# A minibinder against an archaeal 4-oxalocrotonate tautomerase

Target, an archaeal 4-oxalocrotonate tautomerase: MPSIIIEGPILHDLDQKRELVKKITEIAEEIYHVDKSHITITIRGYPPEDVGVGGVLISDLRARRNSS

Starting minibinder, 93 residues: QKKLASYLLIRLKDDDNGQYSVPILYKLVNNKLEYDQADEAKSGSVKKQHKKFYKKVGKYIAEQLGAEFEEKEYEEASPAGLFKKFLEALANQ

In silico complex, binder last:
């Protein structure tokens, strides 16, 4: 049973999530020849305060860029 | 005009054997959606199916962004390197 995980920035628009889930499921059904009831989609959004690069949160990096 | 984010990481888990496909990264560069795939140690037929899936998904994402889809894949040597690129893309948004 295919399980698909989509990771990226947080998607705040529910209609965008609905469309993404629908379309990716259709593609998986076509390519893997399984019924859509056997396909699961997980969307993992990462808010900028939950991701660090070089020991600094993305939210903090963005705050530094916006300070002038 | 609700758009997908410019950077998505898509991972495929094969539940039948508890195996994970290595991830793929889509990123928008100069109005082209590019994709990087880590090398997979799967059989030729399974690897071919995964590539078809990633290409169709890439075409869909590019359509949603109003961009061209770069059909040529760029290979990353390891899943760790791909995940680093994903985190760097998140940081640069």
């Amino acid at each position: 049973m295919p399980s698909i995980i989509i990771e990226g920035p947080i998607l705040h628009d529910l209609d965008q999530k609905r469309e993404l889930v629908k379309k990716i499921t259709e593609i998986a059904e076509e390519i893997y020849h399984v019924d859509k009831s056997h396909i699961t989609i997980t969307i993992r959004g990462y808010p900028p305060e939950d991701v660090g690069v070089g020991g600094v949160l993305i939210s903090d990096l963005r705050a530094r860029r916006n300070s002038s | 005009q609700k758009k997908l984010a410019s950077y998505l990481l898509i991972r495929l888990k094969d539940d039948d054997n508890g195996q994970y496909s290595v991830p793929i990264l889509y990123k928008l560069v100069n109005n082209k959606l590019e994709y990087d795939q880590a090398d997979e140690a799967k059989s030729g037929s399974v690897k071919k199916q995964h590539k078809k899936f990633y290409k169709k998904v890439g075409k869909y994402i590019a359509e949603q962004l109003g961009a061209e889809f770069e059909e040529k894949e760029y290979e990353e040597a390891s899943p760790a390197g791909l995940f680093k690129k994903f985190l760097e893309a998140l940081a640069n948004q």

The binder's first strand paired with the target strand running from S3 to E7. Binder helix 1 lay against target residues K23 to Y32, helix 2 reached target Y46, I58, R62 and R65, and the N-terminal loop approached target P9, D13 and Q16.

All structures and binding effects described here were computed, not measured. In each round a script mutated the incumbent, the leading design at that point, beginning with the starting sequence.

## The paired strand

Round 1 introduced R11Y/Y26F/A91E. Binder R11 had formed a salt bridge with target E7, A91 had touched target I58 and R65, and Y26 had no lasting contact. The variant was predicted to bind far more weakly. Y11 kept the backbone pairing with target I5 and hydrogen-bonded to E7 and R44, while E91 lost the backbone bond to R65. These contacts did not clearly explain so large a drop.

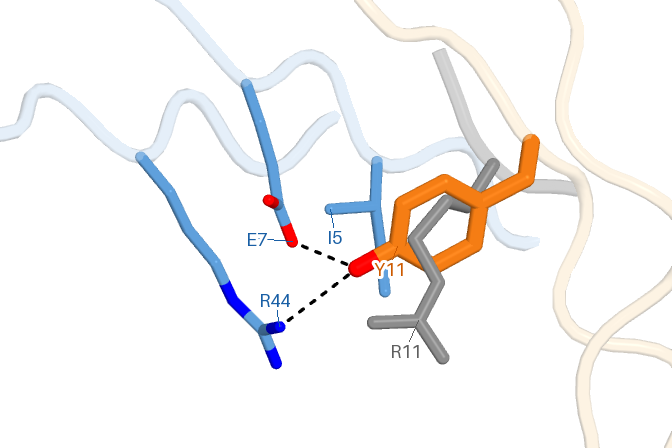
R11Y beside target I5, E7 and R44, with the old side chain gray, the new one orange and target residues blue. In every panel, a dashed line is a polar contact in that particular model; some don't hold up in repeat predictions, and the text doesn't count them.

In round 2, L12V/Y26F/H50N altered L12, which lay against target P2, I4 and Y32, and H50, which both touched and hydrogen-bonded to Y32. Predicted binding was essentially unchanged. V12 retained only I4, and N50 only the hydrogen bond, suggesting that smaller side chains sufficed here.

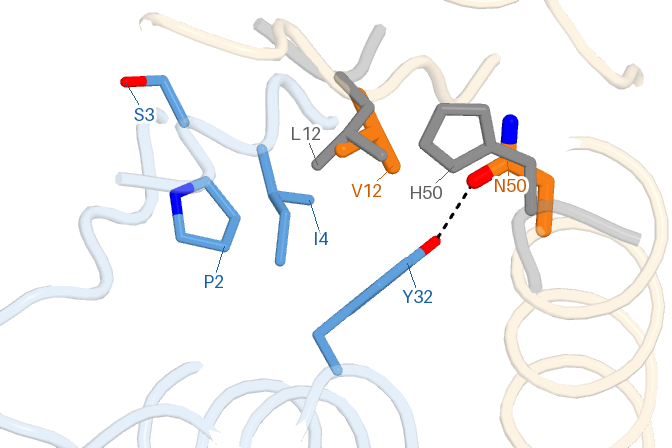
L12V and H50N with target P2, S3, I4 and Y32.

Round 3, L8F/R11G/L12I, changed positions 11 and 12 again, along with L8, a neighbor of target I6. It ranked level with the incumbent. F8 still met I6, I12 touched Y32, and G11 kept the backbone bond to I5. The salt bridge was apparently dispensable, perhaps because strands pair through their main chains.

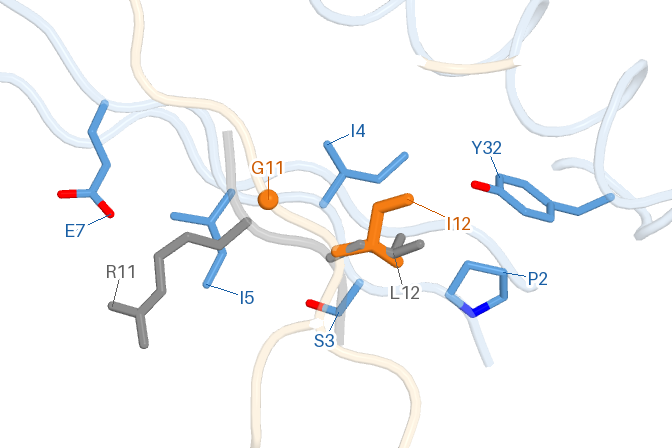
R11G and L12I with target P2, S3, I4, I5, E7 and Y32.

## The two helices

Round 4 brought D15H/F53M/F86Y. Binder F53 had nestled among target I4, I24, I27, A28, I31 and Y32, F86 had covered target E7, G8 and Y46, and D15 had touched target M1. A much weaker binder was expected. H15 stayed on M1, but M53 lost I4, I24 and I31, and Y86 lost Y46. Poorer nonpolar packing at either helix could have been responsible.

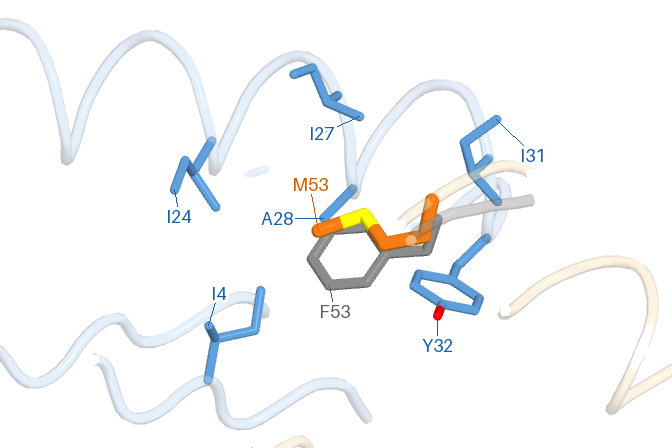
F53M among target I4, I24, I27, A28, I31 and Y32.

K13H/K52V/F53L, in round 5, replaced F53 together with K13, paired with target S3, and K52, which rested on target I31. The combination was predicted to impair binding severely. H13 and V52 kept their partners, but L53 reached only A28 and I31, and binder Q49 and H50 lost their hydrogen bonds. Leucine probably could not fill the space left by the ring.

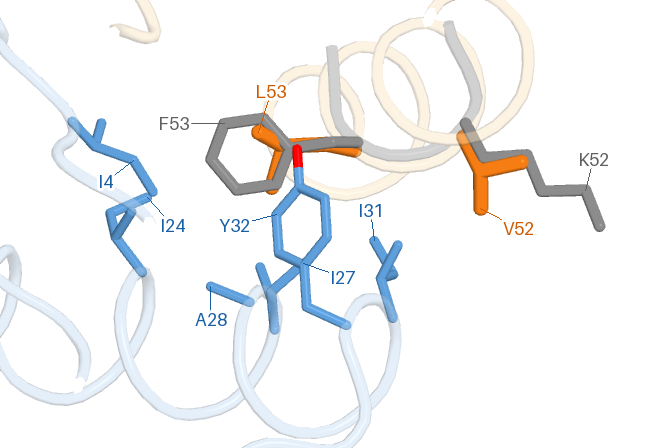
F53L and K52V with target I4, I24, I27, A28, I31 and Y32.

Round 6 tested K3R/L8R/L90I. Binder K3 had a backbone bond to target Q16, L8 met target I6, and L90 lay on target P9 and Y46. The variant ranked lower. R3 kept its bond, but R8 left I6 for G8, P9 and L11, and I90 traded P9 and Y46 for I58. A charge at position 8 or a differently branched residue at 90 may have fitted these nonpolar surfaces poorly.

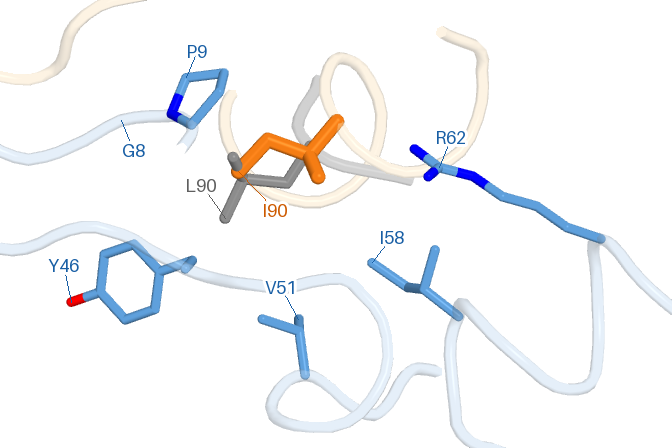
L90I with target G8, P9, Y46, V51, I58 and R62.

Round 7 combined I10A/F53T/K56R. Besides F53, this removed I10, which touched target I6, and K56, which formed a salt bridge with target E30. Binding was predicted to be far weaker. The complex could not be modelled reliably, so the new contacts were unknown, though shrinking both I10 and F53 plausibly stripped out much of the hydrophobic core.

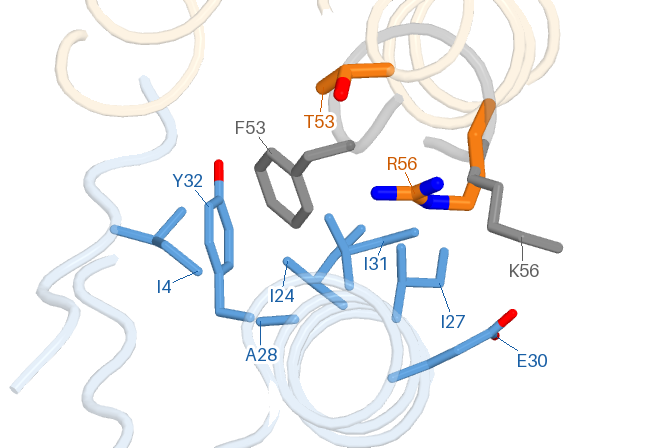
F53T and K56R, with the variant laid onto the earlier pose, beside target I4, I24, I27, A28, E30, I31 and Y32.

## Helix 2 and the N-terminal loop

In round 8, K13H/Q64A/F86Q changed the partner of target S3, the noncontacting Q64, and the ring over target E7, G8 and Y46. The design was expected to be a weaker binder. H13 preserved the strand pairing, whereas Q86 only grazed the ring's former partners. A polar amide probably covered this patch poorly, although K13H may have contributed.

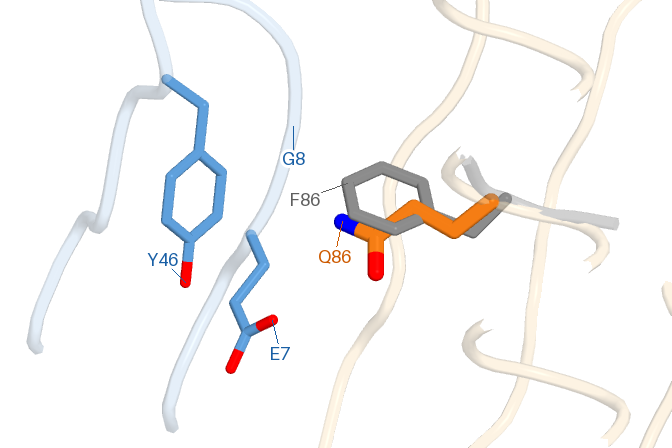
F86Q with target E7, G8 and Y46.

Round 9, D15L/F86L/N92L, replaced the same ring, D15 beside target M1, and N92, which skimmed target R65. No appreciable change in binding was predicted. L86 held E7 and G8, binder F83 took up Y46, and L15 gained a backbone bond to M1 and contact with S3. Position 86 therefore seemed able to accept another hydrophobic residue, possibly with help from these gains.

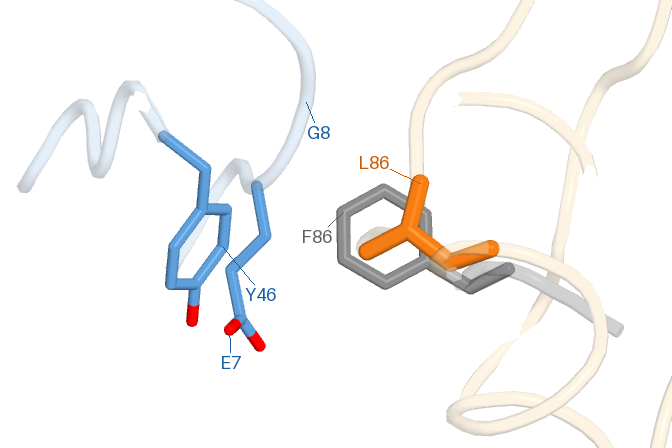
F86L with target E7, G8 and Y46.

Round 10 applied K2P/L4Q/N92G. Binder K2 had formed a salt bridge with target D13, while L4 brushed target Q16 and L20, and N92 brushed R65. The result ranked far lower. P2 and G92 made no lasting contact, K3 lost its bond to Q16, and Q4 lay loosely near target I58, R62 and R65. Displacement of the whole loop was a possible cause.

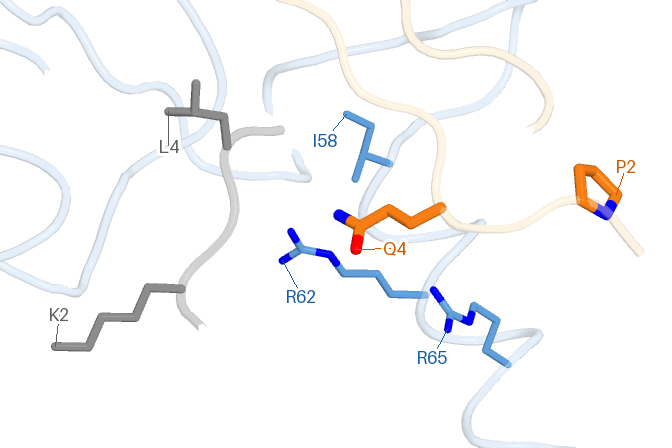
L4Q and K2P, with the old binder laid onto the new pose, near target I58, R62 and R65.

L8Q/F86D/A91L followed in round 11, at residues that had touched target I6, the patch around G8, and I58, respectively. Modelled binding weakened sharply. L91 met target L61, R62 and R65, but Q8 made only glancing contacts and D86 made no stable ones. Both had lost nonpolar surface, and aspartate may also have been repelled by target E7.

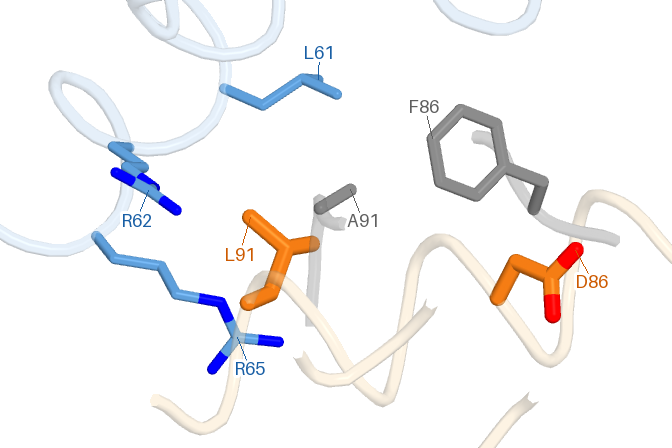
A91L and F86D, with the old binder laid onto the new pose, near target L61, R62 and R65.

## The strand and its flanks

Round 12 made L9M/I10M/Y60D, where binder L9 had paired with target E7, I10 had touched I6, and Y60 had lain along K23. These mutations were predicted to impair binding. M9 kept only its backbone bond, M10 added target I4, D60 touched K23 and I27, and binder K56 lost its salt bridge to E30. The new carboxylate may have competed for K56, but its effect was not isolated.

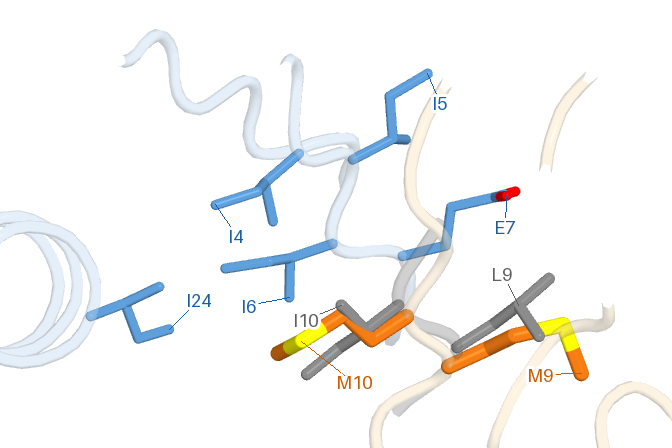
I10M and L9M with target I4, I5, I6, E7 and I24.

Round 13, R11Y/D15V/A91E, revisited the residues contacting target E7, M1 and I58. It ranked about even with the incumbent. Y11 hydrogen-bonded to E7, V15 skimmed M1, and E91 kept the backbone bond to R65. R11Y/A91E had also appeared in round 1, and Y26F in the neutral round 2, so none of them could be blamed alone for the first round's drop.

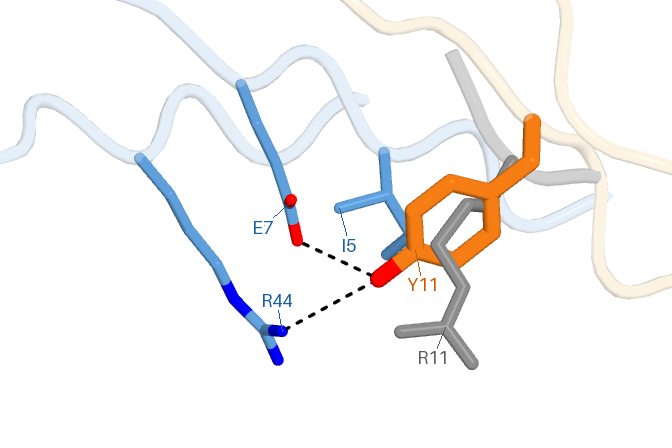
R11Y with target I5, E7 and R44.

In round 14, A5P/L12V/Y35M changed A5 beside target P9, L12 against target P2, I4 and Y32, and Y35, which had no persistent contact. The variant was predicted to bind more tightly and became the incumbent. P5 touched both P9 and L11, V12 held I4 and Y32, and binder D14 and Y20 gained contacts with target Y32 and S3, respectively. Proline may have stiffened the loop while adding nonpolar surface, although the credit belonged to the combination.

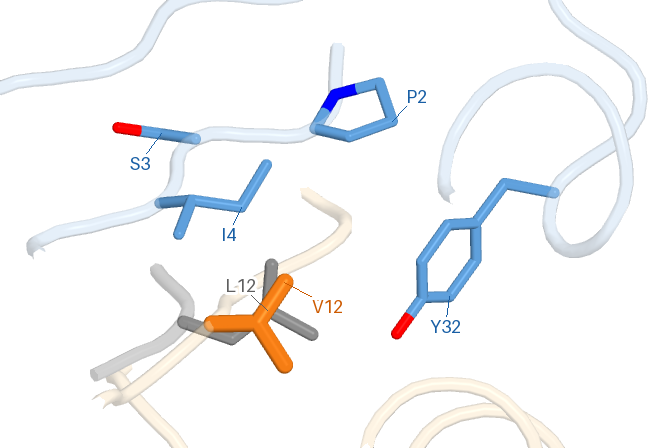
L12V with target P2, S3, I4 and Y32.

## Contacts near the binder's ends

Round 15 added L4F/Q49R/A91I to this incumbent. Binder L4 had grazed target Q16 and L20, Q49 had hydrogen-bonded to the backbone of target I31, and A91 had touched I58 and R65. Expected binding stayed much the same. F4 remained peripheral and R49 lost the hydrogen bond. I91 made backbone bonds to R62 and R65 as binder Q93 lost its own, perhaps an even exchange.

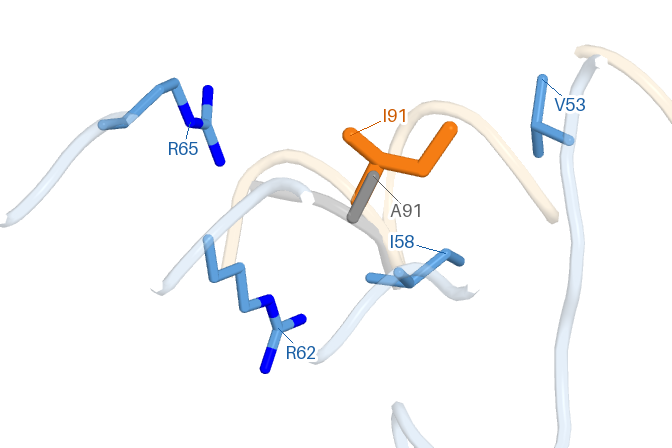
A91I with target V53, I58, R62 and R65.

K3L/P5H/F86R, in round 16, replaced the residues contacting target Q16, P9 and L11, and the G8 patch. The prediction was for a far weaker binder. None of the new residues held a stable contact, and the gains at binder D14 and Y20 vanished. Even with target E7 nearby, arginine seemed a poor substitute for the ring, though the loop mutations could also explain the loss.

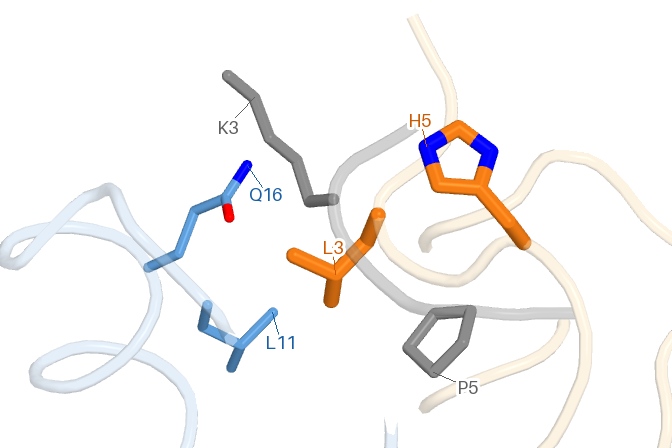
K3L and P5H, with the old binder laid onto the new pose, near target L11 and Q16.

Round 17 introduced Q1S/Y7V/K52R. Binder Q1 had no lasting partner, Y7 lay on target G8 and P9, and K52 touched target I31. The set was predicted to improve binding and was carried forward. S1 stayed free, V7 only brushed the target, and R52 kept I31. Binder L90 gained G8 but lost V51 and I58, Y60 gained I27, and L8 lost I6. These mixed shifts offered no clear explanation.

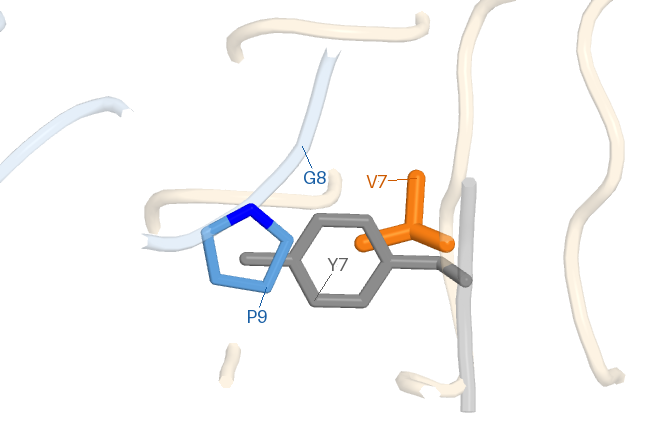
Y7V with target G8 and P9.

## The interface as a whole

The best design, from round 17, carried Q1S/A5P/Y7V/L12V/Y35M/K52R. It was predicted to bind far more tightly than the start, with a confidently modelled interface.

Final sequence: SKKLPSVLLIRVKDDDNGQYSVPILYKLVNNKLEMDQADEAKSGSVKKQHKRFYKKVGKYIAEQLGAEFEEKEYEEASPAGLFKKFLEALANQ

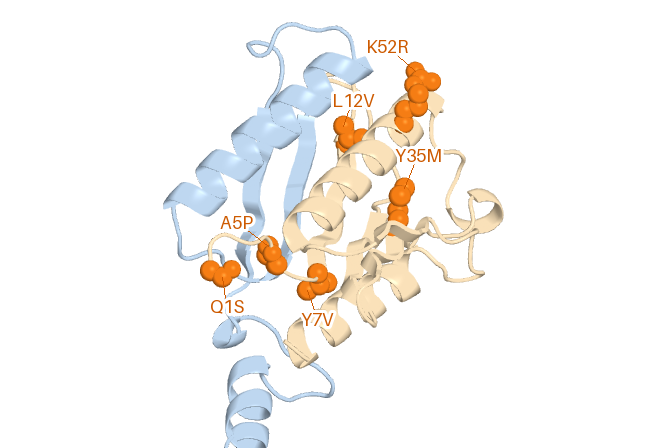
The final complex, with the target pale blue, the binder pale orange and side chains differing from the start as orange spheres.

The predictions favored a binder strand whose positions 9, 11 and 13 paired through the backbone with target E7, I5 and S3, and whose hydrophobic positions 10 and 12 covered target I6, I4 and Y32. On helix 1 they favored phenylalanine at 53 in the hollow between target I4 and I24 to Y32, flanked by V57, Y60 and the K56 salt bridge to target E30. Helix 2 was best served by phenylalanine or leucine at 86 and leucine at 90, near target G8, P9 and Y46. Proline at 5, against target P9 and L11, belonged to a favorable combination.

Binder positions 11, 15 and 91 accepted varied side chains in some settings. Although every round changed several residues at once, the predictions consistently disfavored designs that replaced F53, put polar or charged residues at 8 or 86, or pulled the N-terminal loop away from target Q16.